Designing a minibinder against the exodeoxyribonuclease 7 small subunit

The target was the exodeoxyribonuclease 7 small subunit from Aeromonadales: MAEKESMTSLEQRLNSLEALTQKLEQGDLSIDDAIAIYGQGMELAVSCKKSLDEMTQKLTEARKNAHIALSNEQSQE

The starting minibinder was: QEEEVEELLEMEELLMEAFKKLHKAAISRLVKKGEGPEAIRLIEEIRRVAMEIMREAMEEAEEELELEELEEEEEEEED

Predicted structure:
Amino acid sequence: MAEKESMTSLEQRLNSLEALTQKLEQGDLSIDDAIAIYGQGMELAVSCKKSLDEMTQKLTEARKNAHIALSNEQSQE
Amino acid sequence: QEEEVEELLEMEELLMEAFKKLHKAAISRLVKKGEGPEAIRLIEEIRRVAMEIMREAMEEAEEELELEELEEEEEEEED
Repeated sequence: MAEKESMTSLEQRLNSLEALTQKLEQGDLSIDDAIAIYGQGMELAVSCKKSLDEMTQKLTEARKNAHIALSNEQSQE
Repeated sequence: QEEEVEELLEMEELLMEAFKKLHKAAISRLVKKGEGPEAIRLIEEIRRVAMEIMREAMEEAEEELELEELEEEEEEEED
């Protein structure tokens, strides 16, 4: 539920990142505008990376915990 | 499943590729506009800020730009 909404949000942010790149490539920007657009792209990328890391960590921990629980139920020391 | 992990890894690769394109576009615009020294300093400041999270993509983009400049200078002058 929340994780699936986060993936959709990530796709939207990636699309926005490409749009910012296209604005930089157009070449009509002042230096101040180009810097601002690059900064916006950086914030989007950092936000996406953090969301990806959080989702990956949760998935890895859930798989690890399930694996440990299955292994330990029968052979508790 | 591994399918979910693979989707996350693919998304991360798409993110790194997209950021690399943004970084290369910004460097090319700022450096080639004749404002190179100040643009390079600003890009280095931005690189320092993003270093923890996006350092790998930024380093690849900078290496590609350096290789492109070297190829333009040393096309076949050695021999």

All structures and binding outcomes described here were computed, not measured.

1. L22K+A25R, both in the binder's first helix, made a far poorer predicted binder than the starting design, which remained the running best. Binder L22 had sat among target L20, T21, L24, Y38 and G41, and binder A25 had rested against target L24. The candidate could not be placed reliably on the target. This largely nonpolar patch probably offered little to repay the cost of stripping water from charged side chains, though neither change was tested alone.

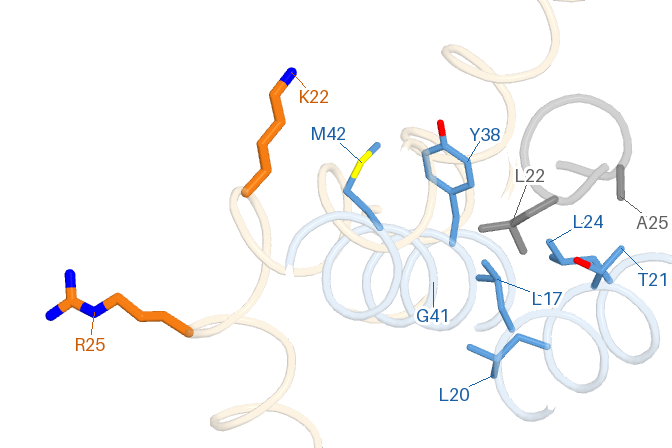
L22K+A25R laid onto the earlier design's pose near target L20, T21, L24 and Y38, with old side chains gray, new ones orange and target residues blue. Throughout, dashed lines are the polar contacts of just the one model drawn; the text follows the consensus of the predictions, so the two can differ.

2. E4M+R29K left predicted binding about the same, and neither change was kept. Methionine at binder position 4 settled against target L59, which glutamate had only grazed. At position 29, arginine's hydrogen bond to the backbone of target G27 gave way to one from lysine to the backbone of target L24. One flexible donor apparently served as well as another where the target's helix ran into a loop.

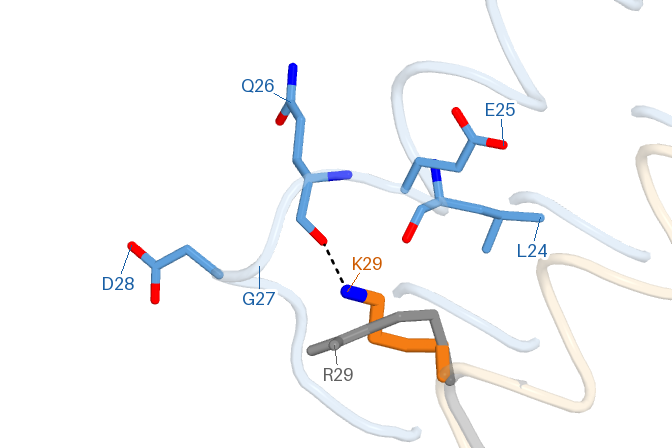
R29K beside target L24, E25, Q26, G27 and D28.

3. With R29V+M54I, predicted affinity held roughly level, so the running best stood. Binder V29 traded the hydrogen bond to target G27 for nonpolar contact with target L24, while binder K33 picked up a hydrogen bond to the backbone of target L29. In the second helix, I54 lost methionine's contact with target K49. Gains and losses may simply have cancelled.

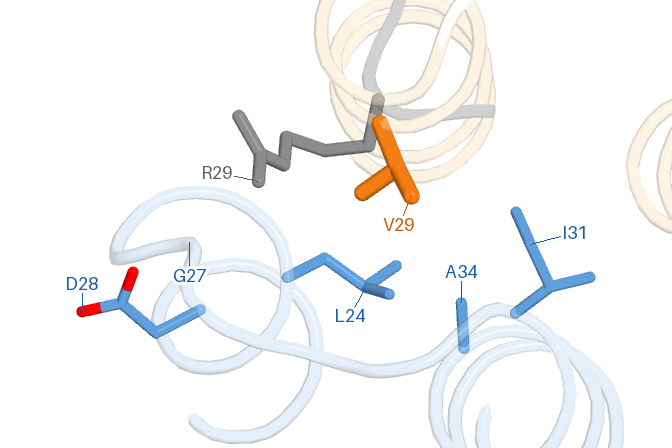
R29V with target L24, G27, D28, I31 and A34.

4. L8M+A26Y was disfavored by the calculation and set aside. Binder L8 had touched target M7, M55 and T56, and binder A26 had faced target Y38. No dependable model of the new complex emerged. A tyrosine ring may have been too bulky beside target Y38, but the more flexible methionine at position 8 could also have contributed.

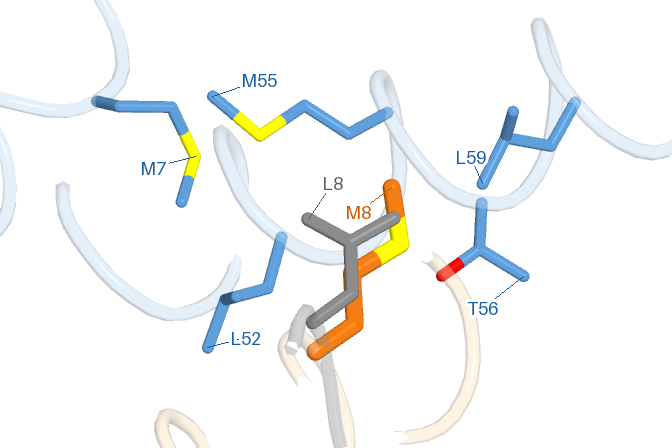
L8M among target M7, L52, M55, T56 and L59.

5. K21R+A26L+R29I was about as likely to bind as the running best, by the model, and was not adopted. Binder R21 formed salt bridges with target E18 and E25, where lysine had merely brushed target T21. Binder L26 reached target A34 as well as Y38, and binder I29 lay against target L24, G27 and A34 without arginine's hydrogen bond. The richer contacts did not explain the flat result, but they suggested that position 26 had room for more than alanine.

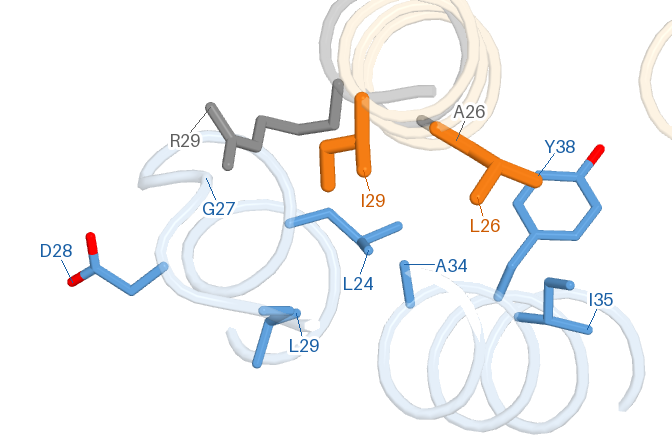
A26L+R29I near target L24, G27, A34 and Y38.

6. A18V+K21F weakened predicted binding and was dropped. Binder A18 had contacted target L17, with binder K21 at the edge of the interface. The candidate's position on the target was too uncertain to read new contacts. Valine branches close to the backbone and suits a helix less well than alanine, while phenylalanine removed a positive charge near target E18 and E25. Either could have mattered.

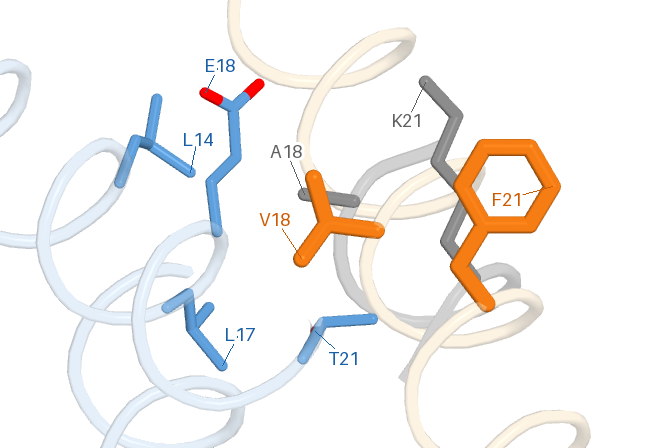
A18V+K21F facing target L14, L17, E18 and T21.

7. For R29F+M54Q, the calculation showed no real preference, and the starting design stayed the running best. Binder F29 gave up arginine's hydrogen bond and spread over target G27, L29, S30, I31 and A34, while binder Q54 lost touch with target K49. Position 29 had now accepted charged, aliphatic and aromatic side chains, which suggested that this loop region was undemanding.

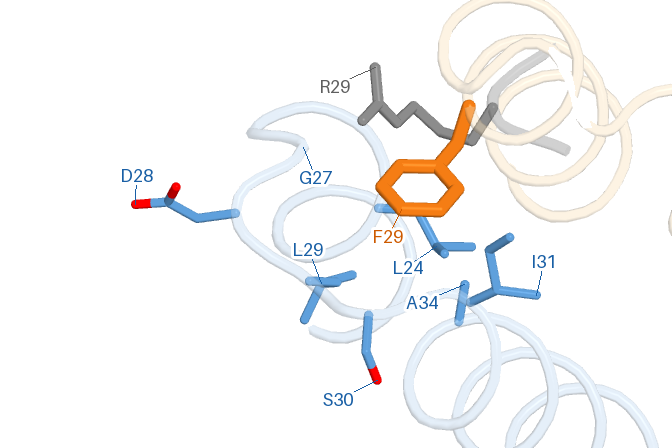
R29F beside target G27, L29, S30, I31 and A34.

8. L15F+A50I made predicted affinity fall sharply, and both changes were discarded. Binder L15 had fitted between target L14, A45, C48 and K49, and binder A50, on the second helix, had touched target M42. The model found no convincing arrangement for the candidate. A rigid ring may have overfilled the space that held leucine, although a contribution from isoleucine could not be excluded.

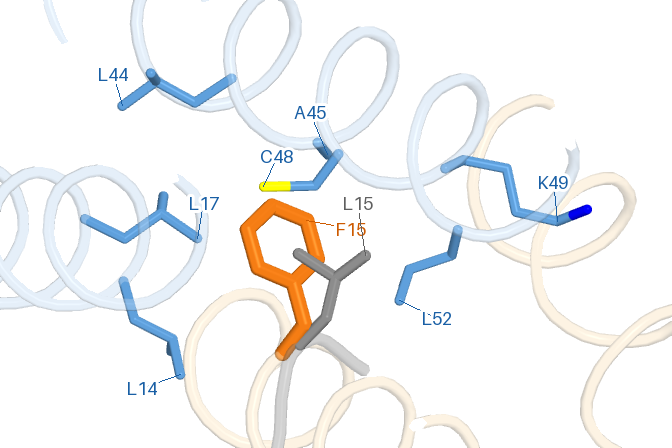
L15F among target L14, A45, C48, K49 and L52.

9. V5F+I53E gave a better predicted binder, which became the running best. Near the start of the first helix, F5 kept valine's contact with target L59 and extended to target R63. On the second helix, E53 only skimmed target V46, whereas isoleucine had leaned on both V46 and K49. Binder L22 also gained contact with target M42. The ring's larger surface was a plausible source of the gain, but the changes were not separated.

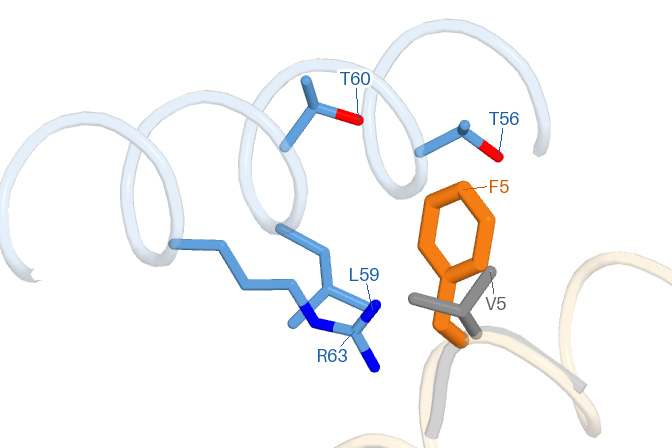
V5F near target T56, L59, T60 and R63.

10. E2D+E35D brought no appreciable shift in predicted binding and was not carried forward. Shortening binder E2 removed its salt bridge with target R63, while D35, in the binder's loop, touched target I31 just as glutamate had. A salt bridge at the end of a helix, where water competes for both charges, was probably worth little.

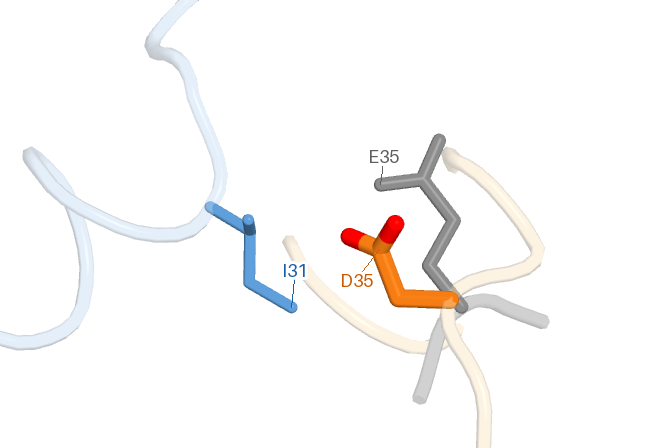
E35D next to target I31.

11. A25W+E64L was much less likely to bind, by the model, and was rejected. Binder A25 had sat against target L24, and binder E64 had hydrogen-bonded to target Q57 while lying near the like charge of target E61. No trustworthy complex was obtained. As in candidate 1, a large side chain at position 25 accompanied a large loss, hinting at a tight space, though each time another change came with it.

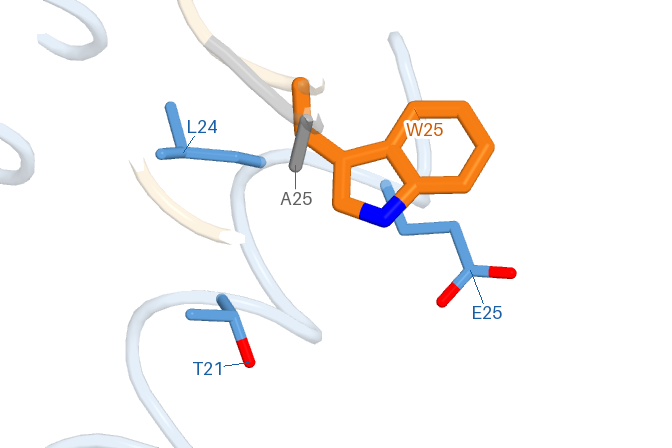
A25W with target T21, L24 and E25.

12. After E2D+E3L, predicted affinity was essentially unchanged, and the running best was retained. Binder D2 again lacked the salt bridge to target R63, and position 3 made no lasting contact as either glutamate or leucine. This supported the view that the tip of the first helix contributed little.

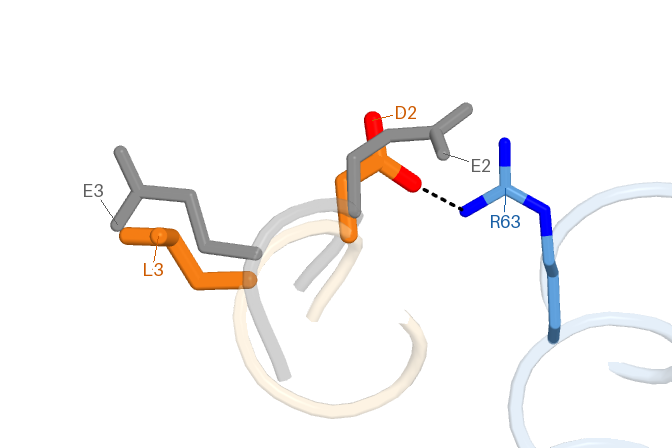
E2D+E3L shown with target R63.

13. E12K+I46M+M54P produced a poorer predicted binder and went no further. Binder K12 exchanged a salt bridge with target K49 for one with D53, also touching target L52 and hydrogen-bonding to T56. Binder M46 kept contact with target Y38 but lost M42, and binder P54 no longer reached target V46 or K49. Since isoleucine and glutamine had been tolerated at position 54, proline's tendency to break helices was a likelier cause than the lost contact there. Thinner coverage of target M42, which binder L22 also left, may have added to it.

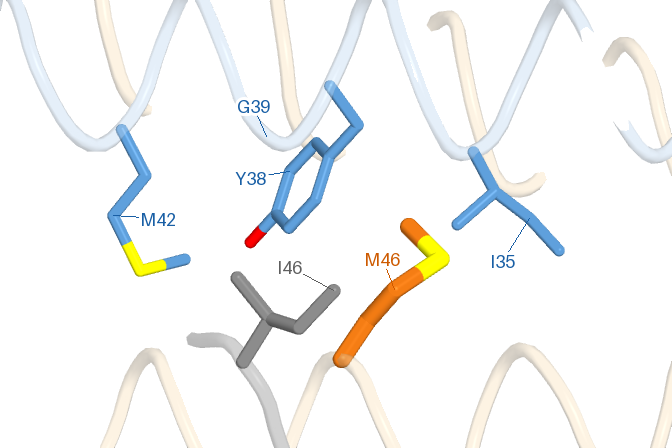
I46M near target I35, Y38, G39 and M42.

14. A18R+A26I+A50F was favored by the calculation and became the running best. Binder R18 kept alanine's contact with target L17 and added a salt bridge to target E18 and a hydrogen bond to the backbone of target L14. Binder K21 also paired with target E18. Binder I26 reached target L24 and A34 in addition to Y38, and binder F50 met target A45 and K49 instead of M42. Charge matching and fuller nonpolar contact could both have helped. Each of these positions had appeared in a disfavored candidate, so those losses had not ruled out other side chains there.

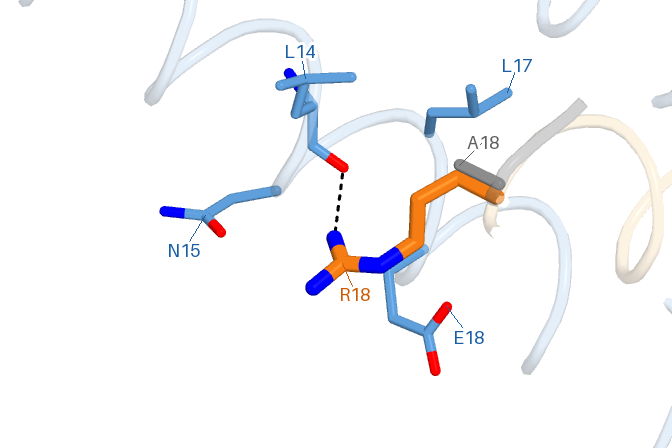
A18R facing target L14, N15, L17 and E18.

15. With L15N+L22N+E64N, predicted binding was far weaker, and the changes were abandoned. Binder L15 had been surrounded by target L14, A45, C48, K49 and L52, and binder L22 by target L17, Y38, G41 and M42. Binder E64 had formed a salt bridge with target R63. The candidate had no reliable placement. Asparagine's amide needs hydrogen-bond partners that the leucine sites probably lacked, and every candidate altering either leucine had fared very poorly.

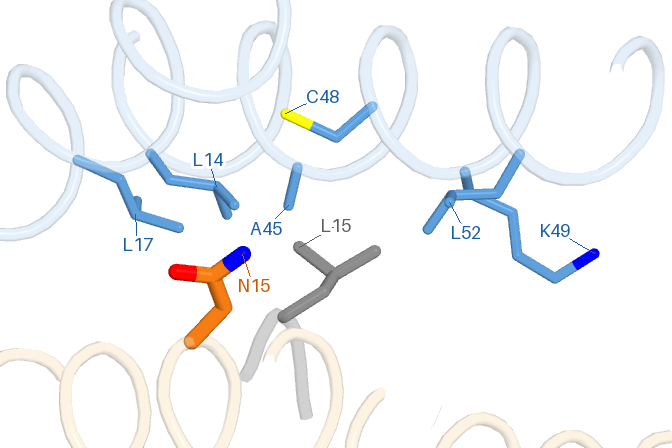
L15N laid onto the earlier design's pose among target L14, L17, A45, C48, K49 and L52.

16. L8I+E60F raised predicted affinity, and both changes entered the running best. Binder I8 stayed against target M55 and T56 but exchanged target L52 for L59. On the second helix, F60 touched target T56, as glutamate had. Contact with target L52 also passed from binder L15 to M11. A more nonpolar surface around target T56 may have helped, though these modest shifts did not clearly explain the gain.

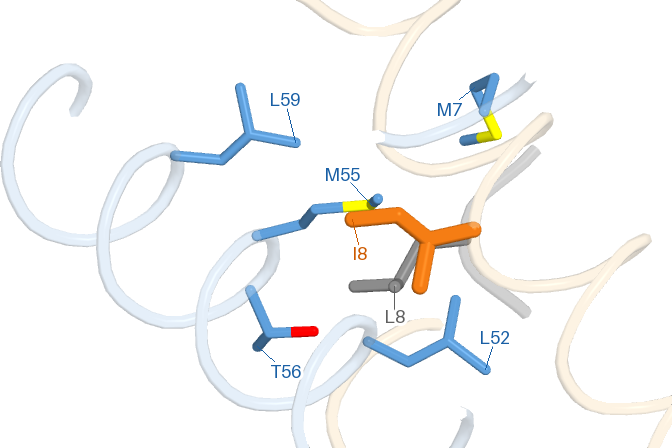
L8I among target M7, L52, M55, T56 and L59.

17. E12R+E75M was neither favored nor disfavored by the calculation and was left out. Binder R12 kept the contact with target L52, hydrogen-bonded to its backbone and to target T56, and formed a salt bridge with target D53. Position 75 stayed clear of the target. Elsewhere, binder M11 lost target L52 and binder L22 lost target M42, perhaps offsetting the new polar contacts.

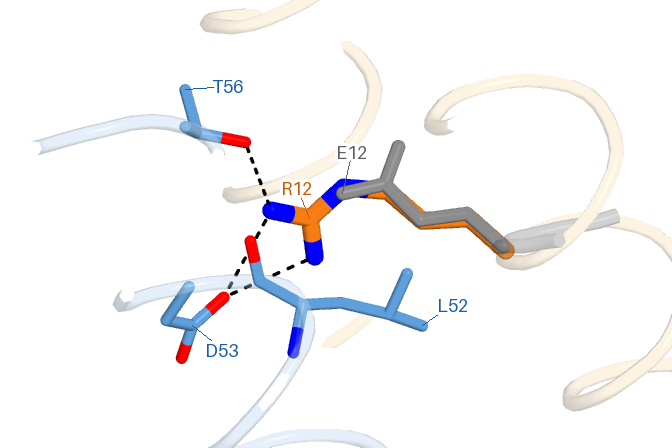
E12R beside target L52, D53 and T56.

18. M11A+E71L made a comparable predicted binder, so the running best did not change. Binder A11 still touched target L52 but lacked methionine's reach to target M7 and L10. Binder L71 gave up a salt bridge with target R63, while the backbone of binder E64 gained a hydrogen bond to that arginine. Neither original side chain appeared essential.

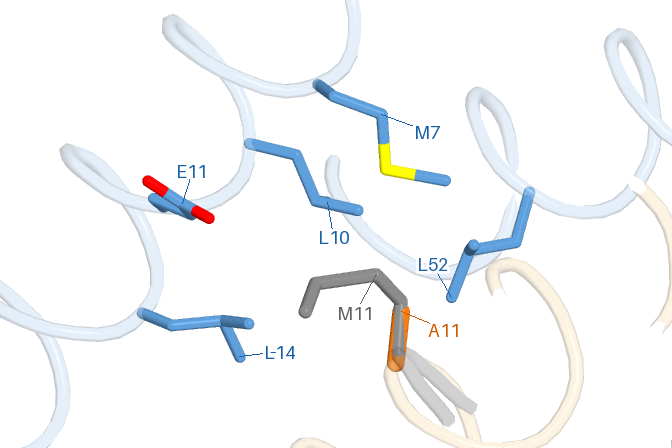
M11A near target M7, L10, E11, L14 and L52.

The best design overall was candidate 16, a far better predicted binder than the start, with a confidently modelled interface. It carried V5F+L8I+A18R+A26I+A50F+I53E+E60F, and its sequence was: QEEEFEEILEMEELLMERFKKLHKAIISRLVKKGEGPEAIRLIEEIRRVFMEEMREAMEFAEEELELEELEEEEEEEED

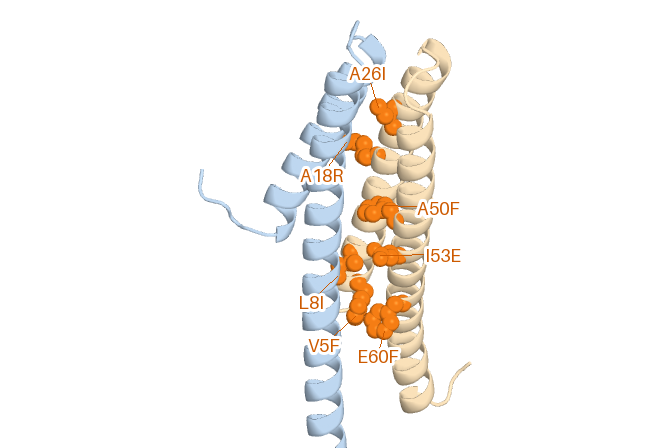
The whole final complex, with the target pale blue, the binder pale orange and side chains that differ from the start as orange spheres.

Against this target, the predictions favored a nonpolar stripe along the binder's first helix. At its center were leucine at position 15, against target L14, A45 and C48, and leucine at 22, against target L17, Y38 and M42. Alanine at 25 and isoleucine at 26 covered target L24, while phenylalanine at 5 and isoleucine at 8 met target L59. Beside the stripe, the favored design had positive side chains at 18 and 21 for target E18, and second-helix phenylalanines at 50 and 60 for the surfaces around target A45 and T56. The gains all came from grouped changes, so they supported combinations more firmly than single residues.

The predictions disfavored candidates with polar or charged replacements for the central leucines, a ring at 15 or 26, bulk at 25, or proline within the second helix. They were largely indifferent to the changes tried at binder positions 2 to 4, 11, 29, 35, 71 and 75, and extra salt bridges did not reliably strengthen predicted binding.